Researcher: The surface to cover on phosphinothricin N-acetyltransferase includes a helix near its N-terminus, a stretch of strand, neighbouring loops and the start of another helix.

The target sequence is: MIRTATVQDAEAISLIYNHYIANTVITFEEELVTSDDIASRIKATQAAGLPWLVAEDNKKVLGYAYASPWKSRSAYQFSVETSVYLAPDASRKGWGSQLYQALFIQLKATEVRTVIGGIALPNPASIALHEKLGMQKSAHFSEVGYKFNQWVDVGYWQKRLV

The starting 80-residue minibinder is: SGNFISQGRWIMKSVYPEQLARYAEFYFKELKRLRAKAAAAGESGELTDEQRATLTALIKDVAERAGDPELEARLLKYLD

A model of the two together, with the target as the first chain:
């Protein structure tokens, strides 16, 4: 099931995110995070009126999704970046689609008009997810990330909410 | 915090051996910190006998997969 995150989910979320930090280029963060760090991020997101959602099954957090401000300057106030992360063993059960669908429904109830997803490339599964949700590629930045001694491209997909 | 133990065990199965020591050391340090935080808040910070057995088995498995014999002793210290 998909539900709103609370700070009590920060422990499970940090364990998922730290896997991506330690093992992948999917996030450009390089330092492992504490559960208190994640709790602060959940609080800040929700204080800004933006959603943080978790996928839960059998008391296990299988993944999460959230929105954050696209950029700090006020003219960006109606644009958000969306992010989704799944526990490694959960990636084949449609949870990413369900998380993003629920996230977009909640964002439609806000003043947000533009959602943007950044994807470290190559990532066919993430591309397929974003395009399934009706997002279209709008930018490709070559070699803007550097992690594990390799340069990483980032592509951006976006959608307008009605 | 029971979810922290069960999910940590589950996630660590997918961490590559060359990065496993770093992940595990952060995890057990964080577990100790969370137990201290719970105790300071008036909750139990103690591990049950079952939790200690589970975590001891996990530590041995992690140290073996990481190929780091000193890792086991370092991680055991985080259990009190």
């Amino acid at each position: 099931m998909i539900r709103t995150a609370t700070v009590q989910d920060a422990e499970a979320i940090s364990l998922i995110y730290n896997h991506y930090i330690a093992n992948t280029v999917i996030t450009f963060e390089e330092e492992l995070v504490t559960s208190d760090d994640i709790a602060s991020r959940i609080k800040a997101t929700q204080a800004a009126g933006l959603p943080w959602l978790v996928a839960e099954d059998n008391k296990k957090v299988l993944g999460y999704a959230y929105a954050s401000p696209w950029k700090s300057r006020s003219a960006y106030q109606f644009s958000v970046e969306t992010s989704v992360y799944l526990a490694p063993d959960a990636s084949r059960k449609g949870w990413g689609s369900q998380l993003y669908q629920a996230l977009f429904i909640q964002l439609k109830a806000t003043e947000v008009r533009t959602v943007i997803g950044g994807i470290a490339l190559p990532n066919p599964a993430s591309i397929a997810l974003h395009e399934k949700l009706g997002m279209q590629k709008s930018a490709h930045f070559s070699e803007v990330g550097y992690k594990f001694n390799q340069w990483v491209d980032v592509g951006y997909w976006q959608k307008r909410l009605v | 915090s029971g979810n922290f133990i069960s999910q940590g065990r589950w996630i660590m199965k997918s961490v590559y051996p060359e990065q496993l020591a770093r992940y595990a050391e952060f995890y057990f340090k964080e577990l100790k910190r969370l137990r201290a935080k719970a105790a300071a808040a008036g909750e139990s910070g103690e591990l049950t006998d079952e939790q200690r057995a589970t975590l001891t088995a996990l530590i041995k498995d992690v140290a073996e997969r990481a190929g780091d014999p000193e890792l086991e002793a370092r991680l055991l210290k985080y259990l009190d």

Modeller: All structures and binding effects here are predicted, not measured. Each trial makes substitutions in the binder and is compared with the reference, the best design so far.

Researcher: What is the expected effect of Leu34→Arg?

Modeller: It is expected to diminish binding greatly. Leu34, in the binder's second helix, rests against target Glu11. Arginine could in principle pair with that acid, but the variant has no reliable bound arrangement, so a compact side chain may fit better.

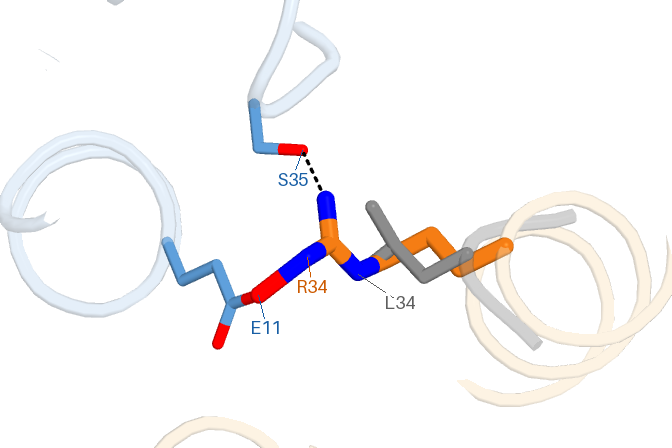
Leu34→Arg near target Glu11 and Ser35, with the old side chain gray, the new one orange and target residues blue. The close-ups each come from a single predicted structure, whose polar contacts are dashed; only those that persist from model to model count as bonds in the text.

Researcher: I only want improvements. Does Ser1→Arg + Ile11→Phe qualify?

Modeller: It doesn't; predicted binding falls sharply. Terminal Ser1 only grazes target Glu11, while first-helix Ile11 sits against target Ala87 and Pro88. The variant cannot be placed confidently. Phenylalanine may crowd that loop, but either substitution could be responsible.

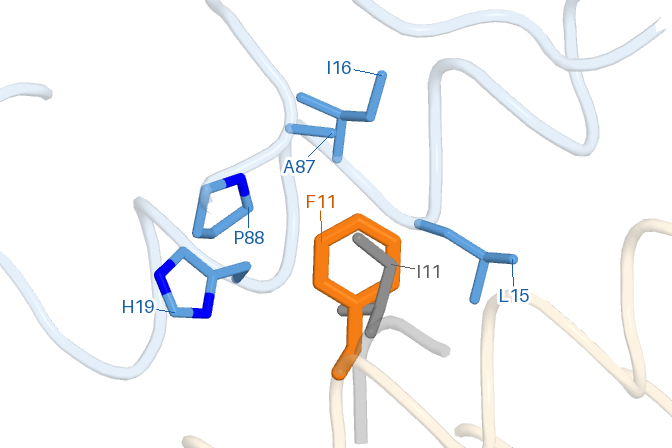
Ile11→Phe amid target Leu15, Ile16, His19, Ala87 and Pro88.

Researcher: Does Asp61→Glu favour or disfavour binding?

Modeller: Neither, in the prediction. This third-helix position makes no lasting target contact with either acid.

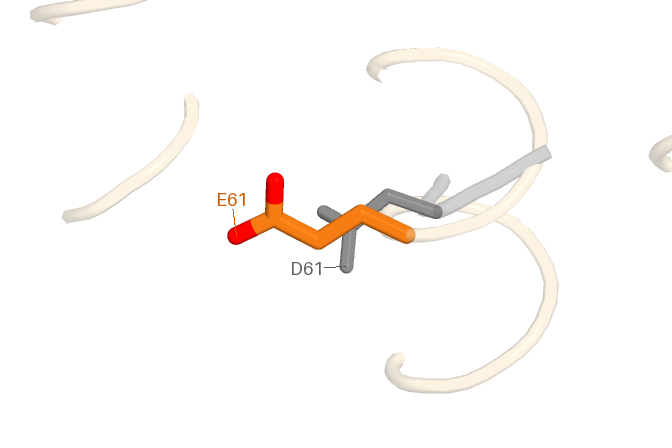
Asp61→Glu, with no target residue close enough to draw.

Researcher: Does Gln7→Arg + Lys37→His weaken or strengthen binding?

Modeller: It greatly weakens predicted binding. First-helix Gln7 touches target Ala12, Lys60 and Val61, hydrogen-bonding to the Val61 backbone, and second-helix Lys37 forms a salt bridge with target Asp36. No dependable complex emerges afterwards. Arginine may be repelled by Lys60, and a mostly neutral histidine would replace lysine's charge poorly.

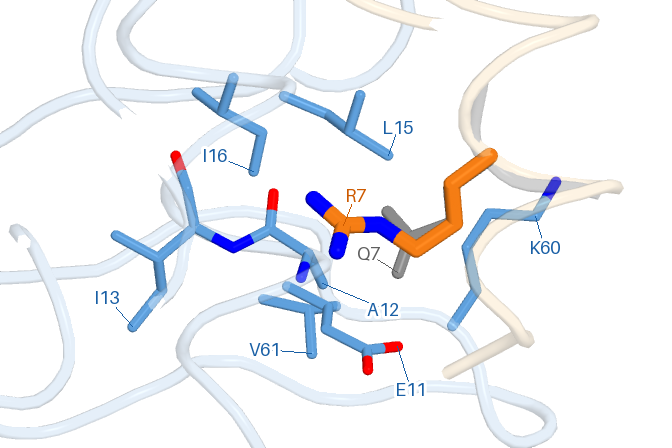
Gln7→Arg overlaid on the reference pose, near target Ala12, Lys60 and Val61.

Researcher: What should I expect from Tyr16→Pro + Arg33→Thr?

Modeller: Essentially no effect on binding is expected. In the binder's loop, proline leans on target Asn23, which tyrosine only brushes. Threonine gives up the second-helix salt bridge from Arg33 to target Asp36, and binder Gln7 loses its packing against target Val61. These changes may be minor or may cancel. The starting design remains the reference.

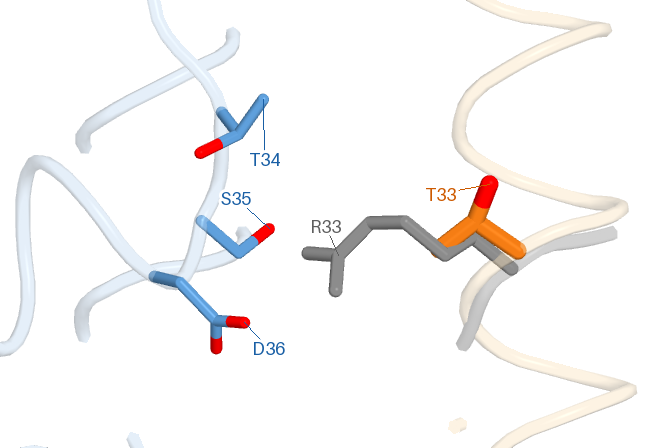
Arg33→Thr beside target Thr34, Ser35 and Asp36.

Researcher: Does Arg22→Trp qualify as an improvement?

Modeller: It qualifies; predicted binding goes up, making this the reference. Second-helix Arg22 hydrogen-bonds to the backbone of target Glu30 and lies against target Leu32. Tryptophan drops that bond but covers target Ala22 as well as Leu32. Burying this nonpolar patch plausibly outweighs the losses, which include binder Gln7's contact with target Ala12 and binder Gln19's hydrogen bond to the Ala22 backbone.

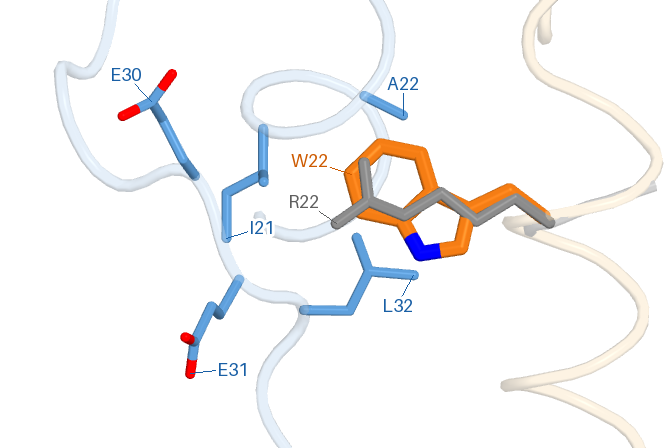
Arg22→Trp near target Ala22, Glu30 and Leu32.

Researcher: Is Tyr16→Lys + Gln51→Glu favourable or unfavourable?

Modeller: It favours modelled binding, and both substitutions join the reference. Lys16 keeps tyrosine's backbone hydrogen bond to target Asn23 and replaces its packing with a bond to that residue's backbone. Third-helix position 51 has no stable target contact before or after, so lysine is the likelier contributor, though this trial does not separate them.

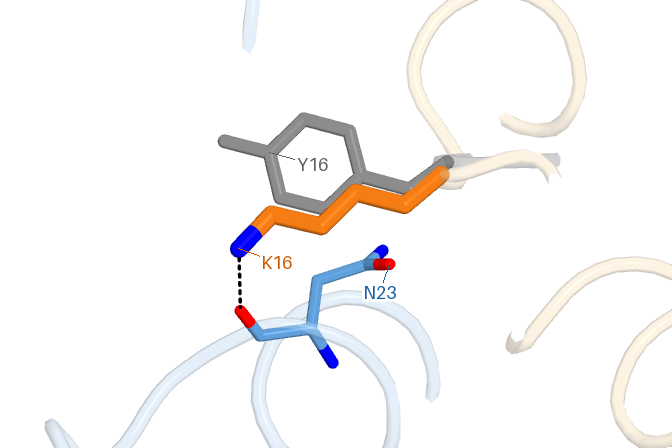
Tyr16→Lys beside target Asn23.

Researcher: Does Ser1→Arg + Phe4→Trp weaken or strengthen binding?

Modeller: It weakens computed binding severely. Arginine loses the hydrogen bond Ser1 now makes to target Glu11. First-helix Trp4 meets target Glu11 and Leu15 as phenylalanine does, while binder Gln7 and Ile11 gain contacts with target Ala12 and Ile16, respectively. The lost bond or larger ring may matter, but the contacts hardly explain so large a drop.

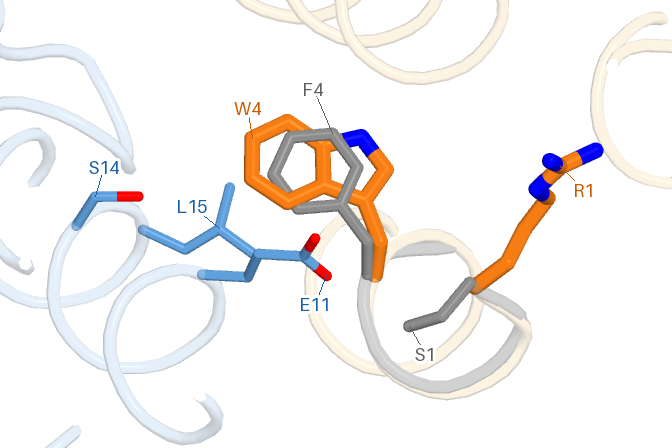
Ser1→Arg + Phe4→Trp near target Glu11, Ser14 and Leu15.

Researcher: What is the expected effect of Tyr23→Leu + Glu30→Arg?

Modeller: It is expected to diminish binding greatly. Both lie in the second helix. Tyr23 hydrogen-bonds to the backbone of target Leu15 and touches target Asn18 and His19. Binder Glu30 rests on target Thr34 and bonds to the backbone and side chain of target Ser35. The variant finds no convincing placement, perhaps because leucine lacks the hydroxyl and arginine cannot accept hydrogen bonds as glutamate does.

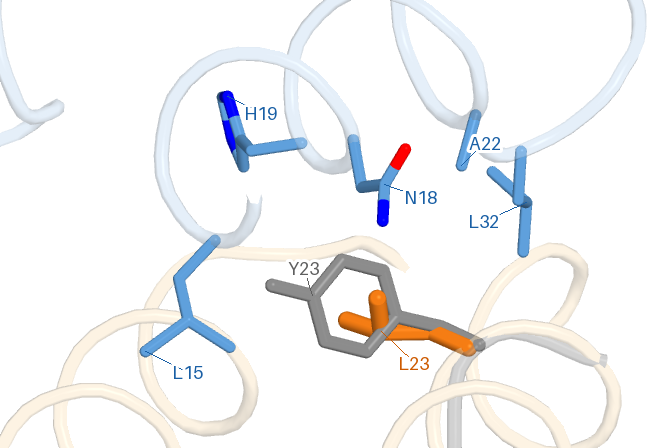
Tyr23→Leu overlaid on the reference pose, near target Leu15, Asn18 and His19.

Researcher: Does Phe4→Tyr + Gln19→Tyr + Tyr23→Met make the cut?

Modeller: It doesn't; predicted binding goes far down. Tyr4 keeps phenylalanine's contacts, and second-helix Tyr19 reaches beyond target Ala22 to Asn23 and Phe148. Met23 touches target Asn18, Ala22 and Leu32 but loses His19 and the Leu15 hydrogen bond. Binder Ile11 also leaves target Ala87, and binder Lys16 loses its bond to the Asn23 backbone. Extra packing apparently cannot repay those losses.

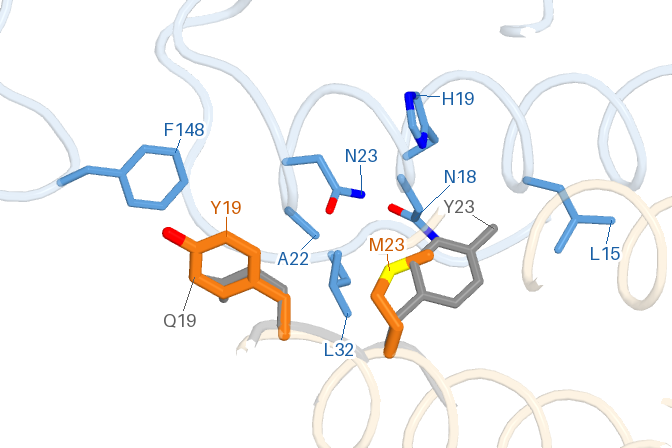
Gln19→Tyr + Tyr23→Met near target Leu15, Asn18, Ala22, Asn23, Leu32 and Phe148.

Researcher: Does Phe4→Trp + Trp22→Ile + Tyr23→Trp favour or disfavour binding?

Modeller: It strongly disfavours predicted binding. In the reference, these positions cover target Glu11, Leu15, Asn18, His19, Ala22 and Leu32; the variant's contacts are too uncertain to describe. Exchanging Tyr23's hydroxyl-bearing ring for a bulkier one is one possible cause.

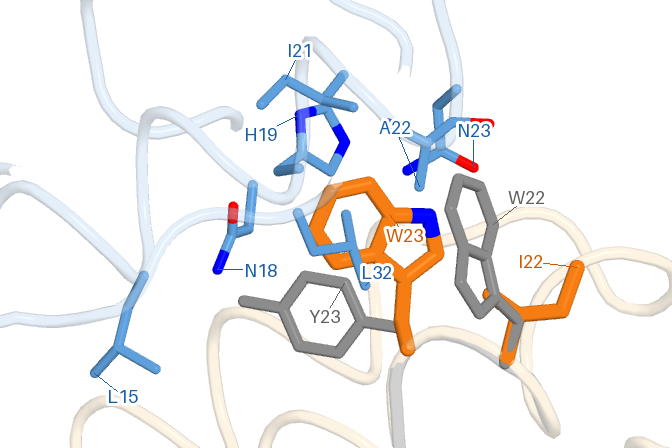
Trp22→Ile + Tyr23→Trp overlaid on the reference pose, near target Leu15, Asn18, Ala22 and Leu32.

Researcher: Does Lys16→Arg weaken or strengthen binding?

Modeller: It weakens modelled binding. Arginine retains the charge and its own backbone's bond to target Asn23, but packing replaces the bond to the Asn23 backbone. That suggests lysine's hydrogen-bonding geometry matters more than charge alone.

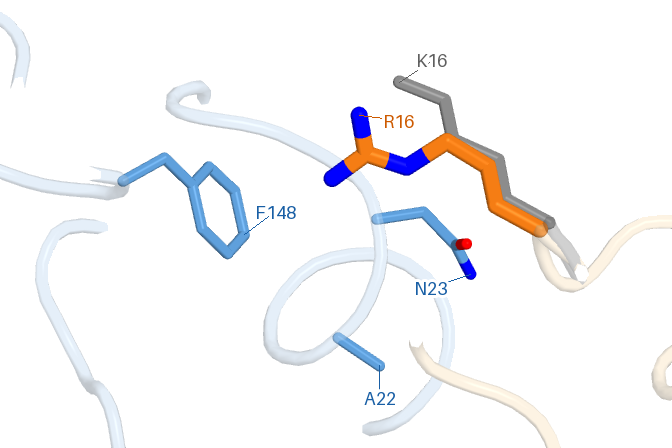
Lys16→Arg near target Ala22, Asn23 and Phe148.

Researcher: What should I expect from Ser6→Glu?

Modeller: Binding is expected to stay about level. Neither residue at this first-helix position engages the target steadily, and binder Gln7 merely trades target Lys60 for Ala12. The reference keeps serine.

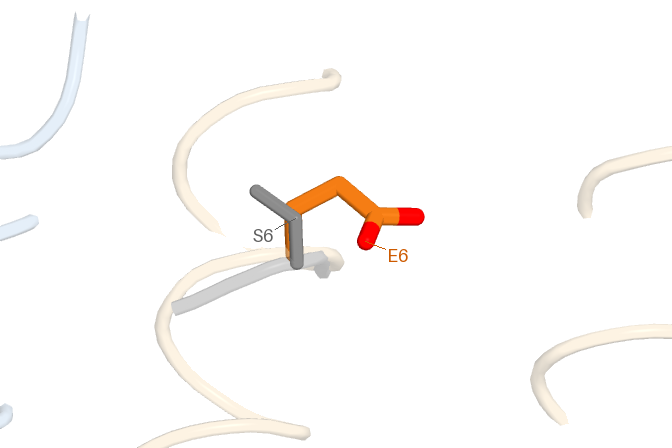
Ser6→Glu, with no target residue close enough to draw.

Researcher: Does Gln7→Met + Tyr23→Ile + Lys37→Arg qualify as an improvement?

Modeller: It doesn't; predicted binding goes down. Met7 touches target Ala12 and Ile16 instead of Lys60 and Val61, and Ile23 touches target Asn18 and Ala22. Arg37 preserves the salt bridge to target Asp36, while binder Ile11 loses target Ala87. The likeliest cost is losing the hydrogen bonds to the target backbone at Val61 and Leu15, which nonpolar replacements cannot supply.

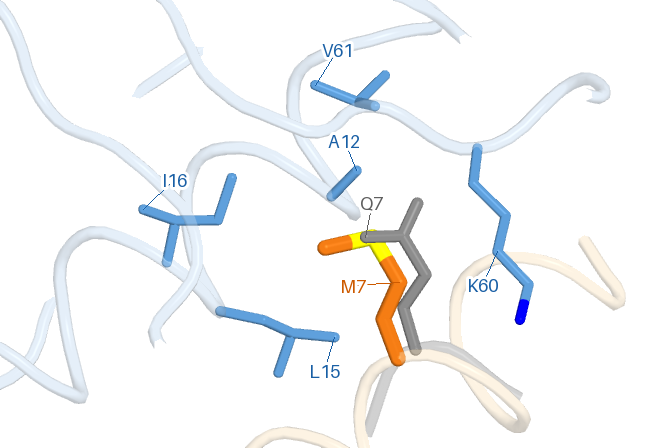
Gln7→Met near target Ala12, Ile16, Lys60 and Val61.

Researcher: Does Gln7→Tyr + Ser14→Tyr + Trp22→Arg favour or disfavour binding?

Modeller: It favours predicted binding and becomes the reference. Tyr7 keeps the target Lys60 contact and Val61 backbone bond while adding packing against Ala12 and Val61. First-helix Tyr14 retains serine's contact with target Pro88 and adds packing and a hydrogen bond to Asp89. Arg22 gives up target Ala22 and regains the target Glu30 backbone; binder Ile11 loses target Ala87. Since tryptophan outperforms arginine in the single substitution, the tyrosines probably supply the gain, though neither is isolated.

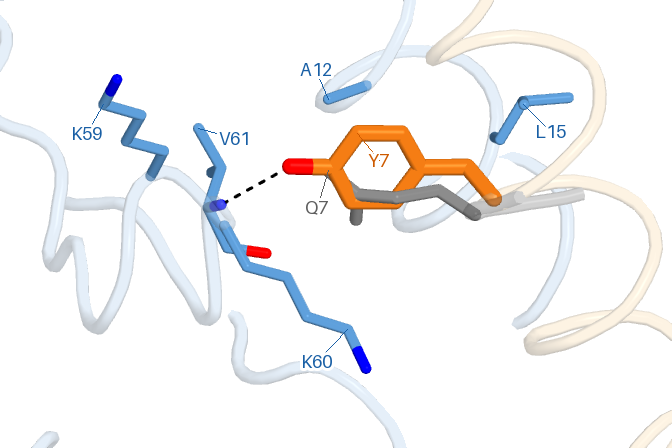
Gln7→Tyr near target Ala12, Lys60 and Val61.

Researcher: Which design is best overall?

Modeller: This one, predicted to bind far better than the start, with a confidently modelled interface. It carries Gln7→Tyr + Ser14→Tyr + Tyr16→Lys + Gln51→Glu, with Arg22 restored.

Its sequence is: SGNFISYGRWIMKYVKPEQLARYAEFYFKELKRLRAKAAAAGESGELTDEERATLTALIKDVAERAGDPELEARLLKYLD

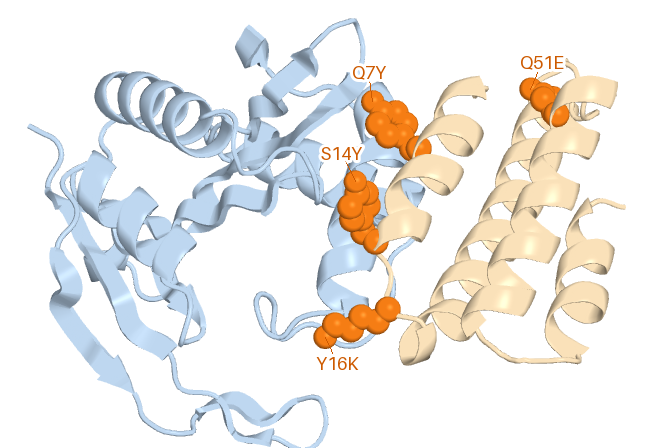
The final complex, with the target pale blue, the binder pale orange and side chains that differ from the start as orange spheres.

Researcher: What does this target want from a binder?

Modeller: The predictions favour aromatic side chains that both pack and hydrogen-bond: binder Tyr7 to the target Val61 backbone, Tyr23 to the target Leu15 backbone, and Trp10 and Tyr14 to target Asp89. Binder Phe4, Ile11 and Tyr27 give nonpolar cover to target Leu15, as Phe26 does to target Leu32, where either arginine or tryptophan at binder position 22 also fits. Polar contacts complete the interface: binder Lys16 with target Asn23, binder Glu30 with target Ser35, and positive side chains near target Asp36.

The predictions argue against arginine at binder positions 16 and 34. Less certainly, because those substitutions come in combinations, they discourage replacing Tyr23, enlarging Phe4 or Ile11, and putting arginine at binder positions 1, 7 or 30.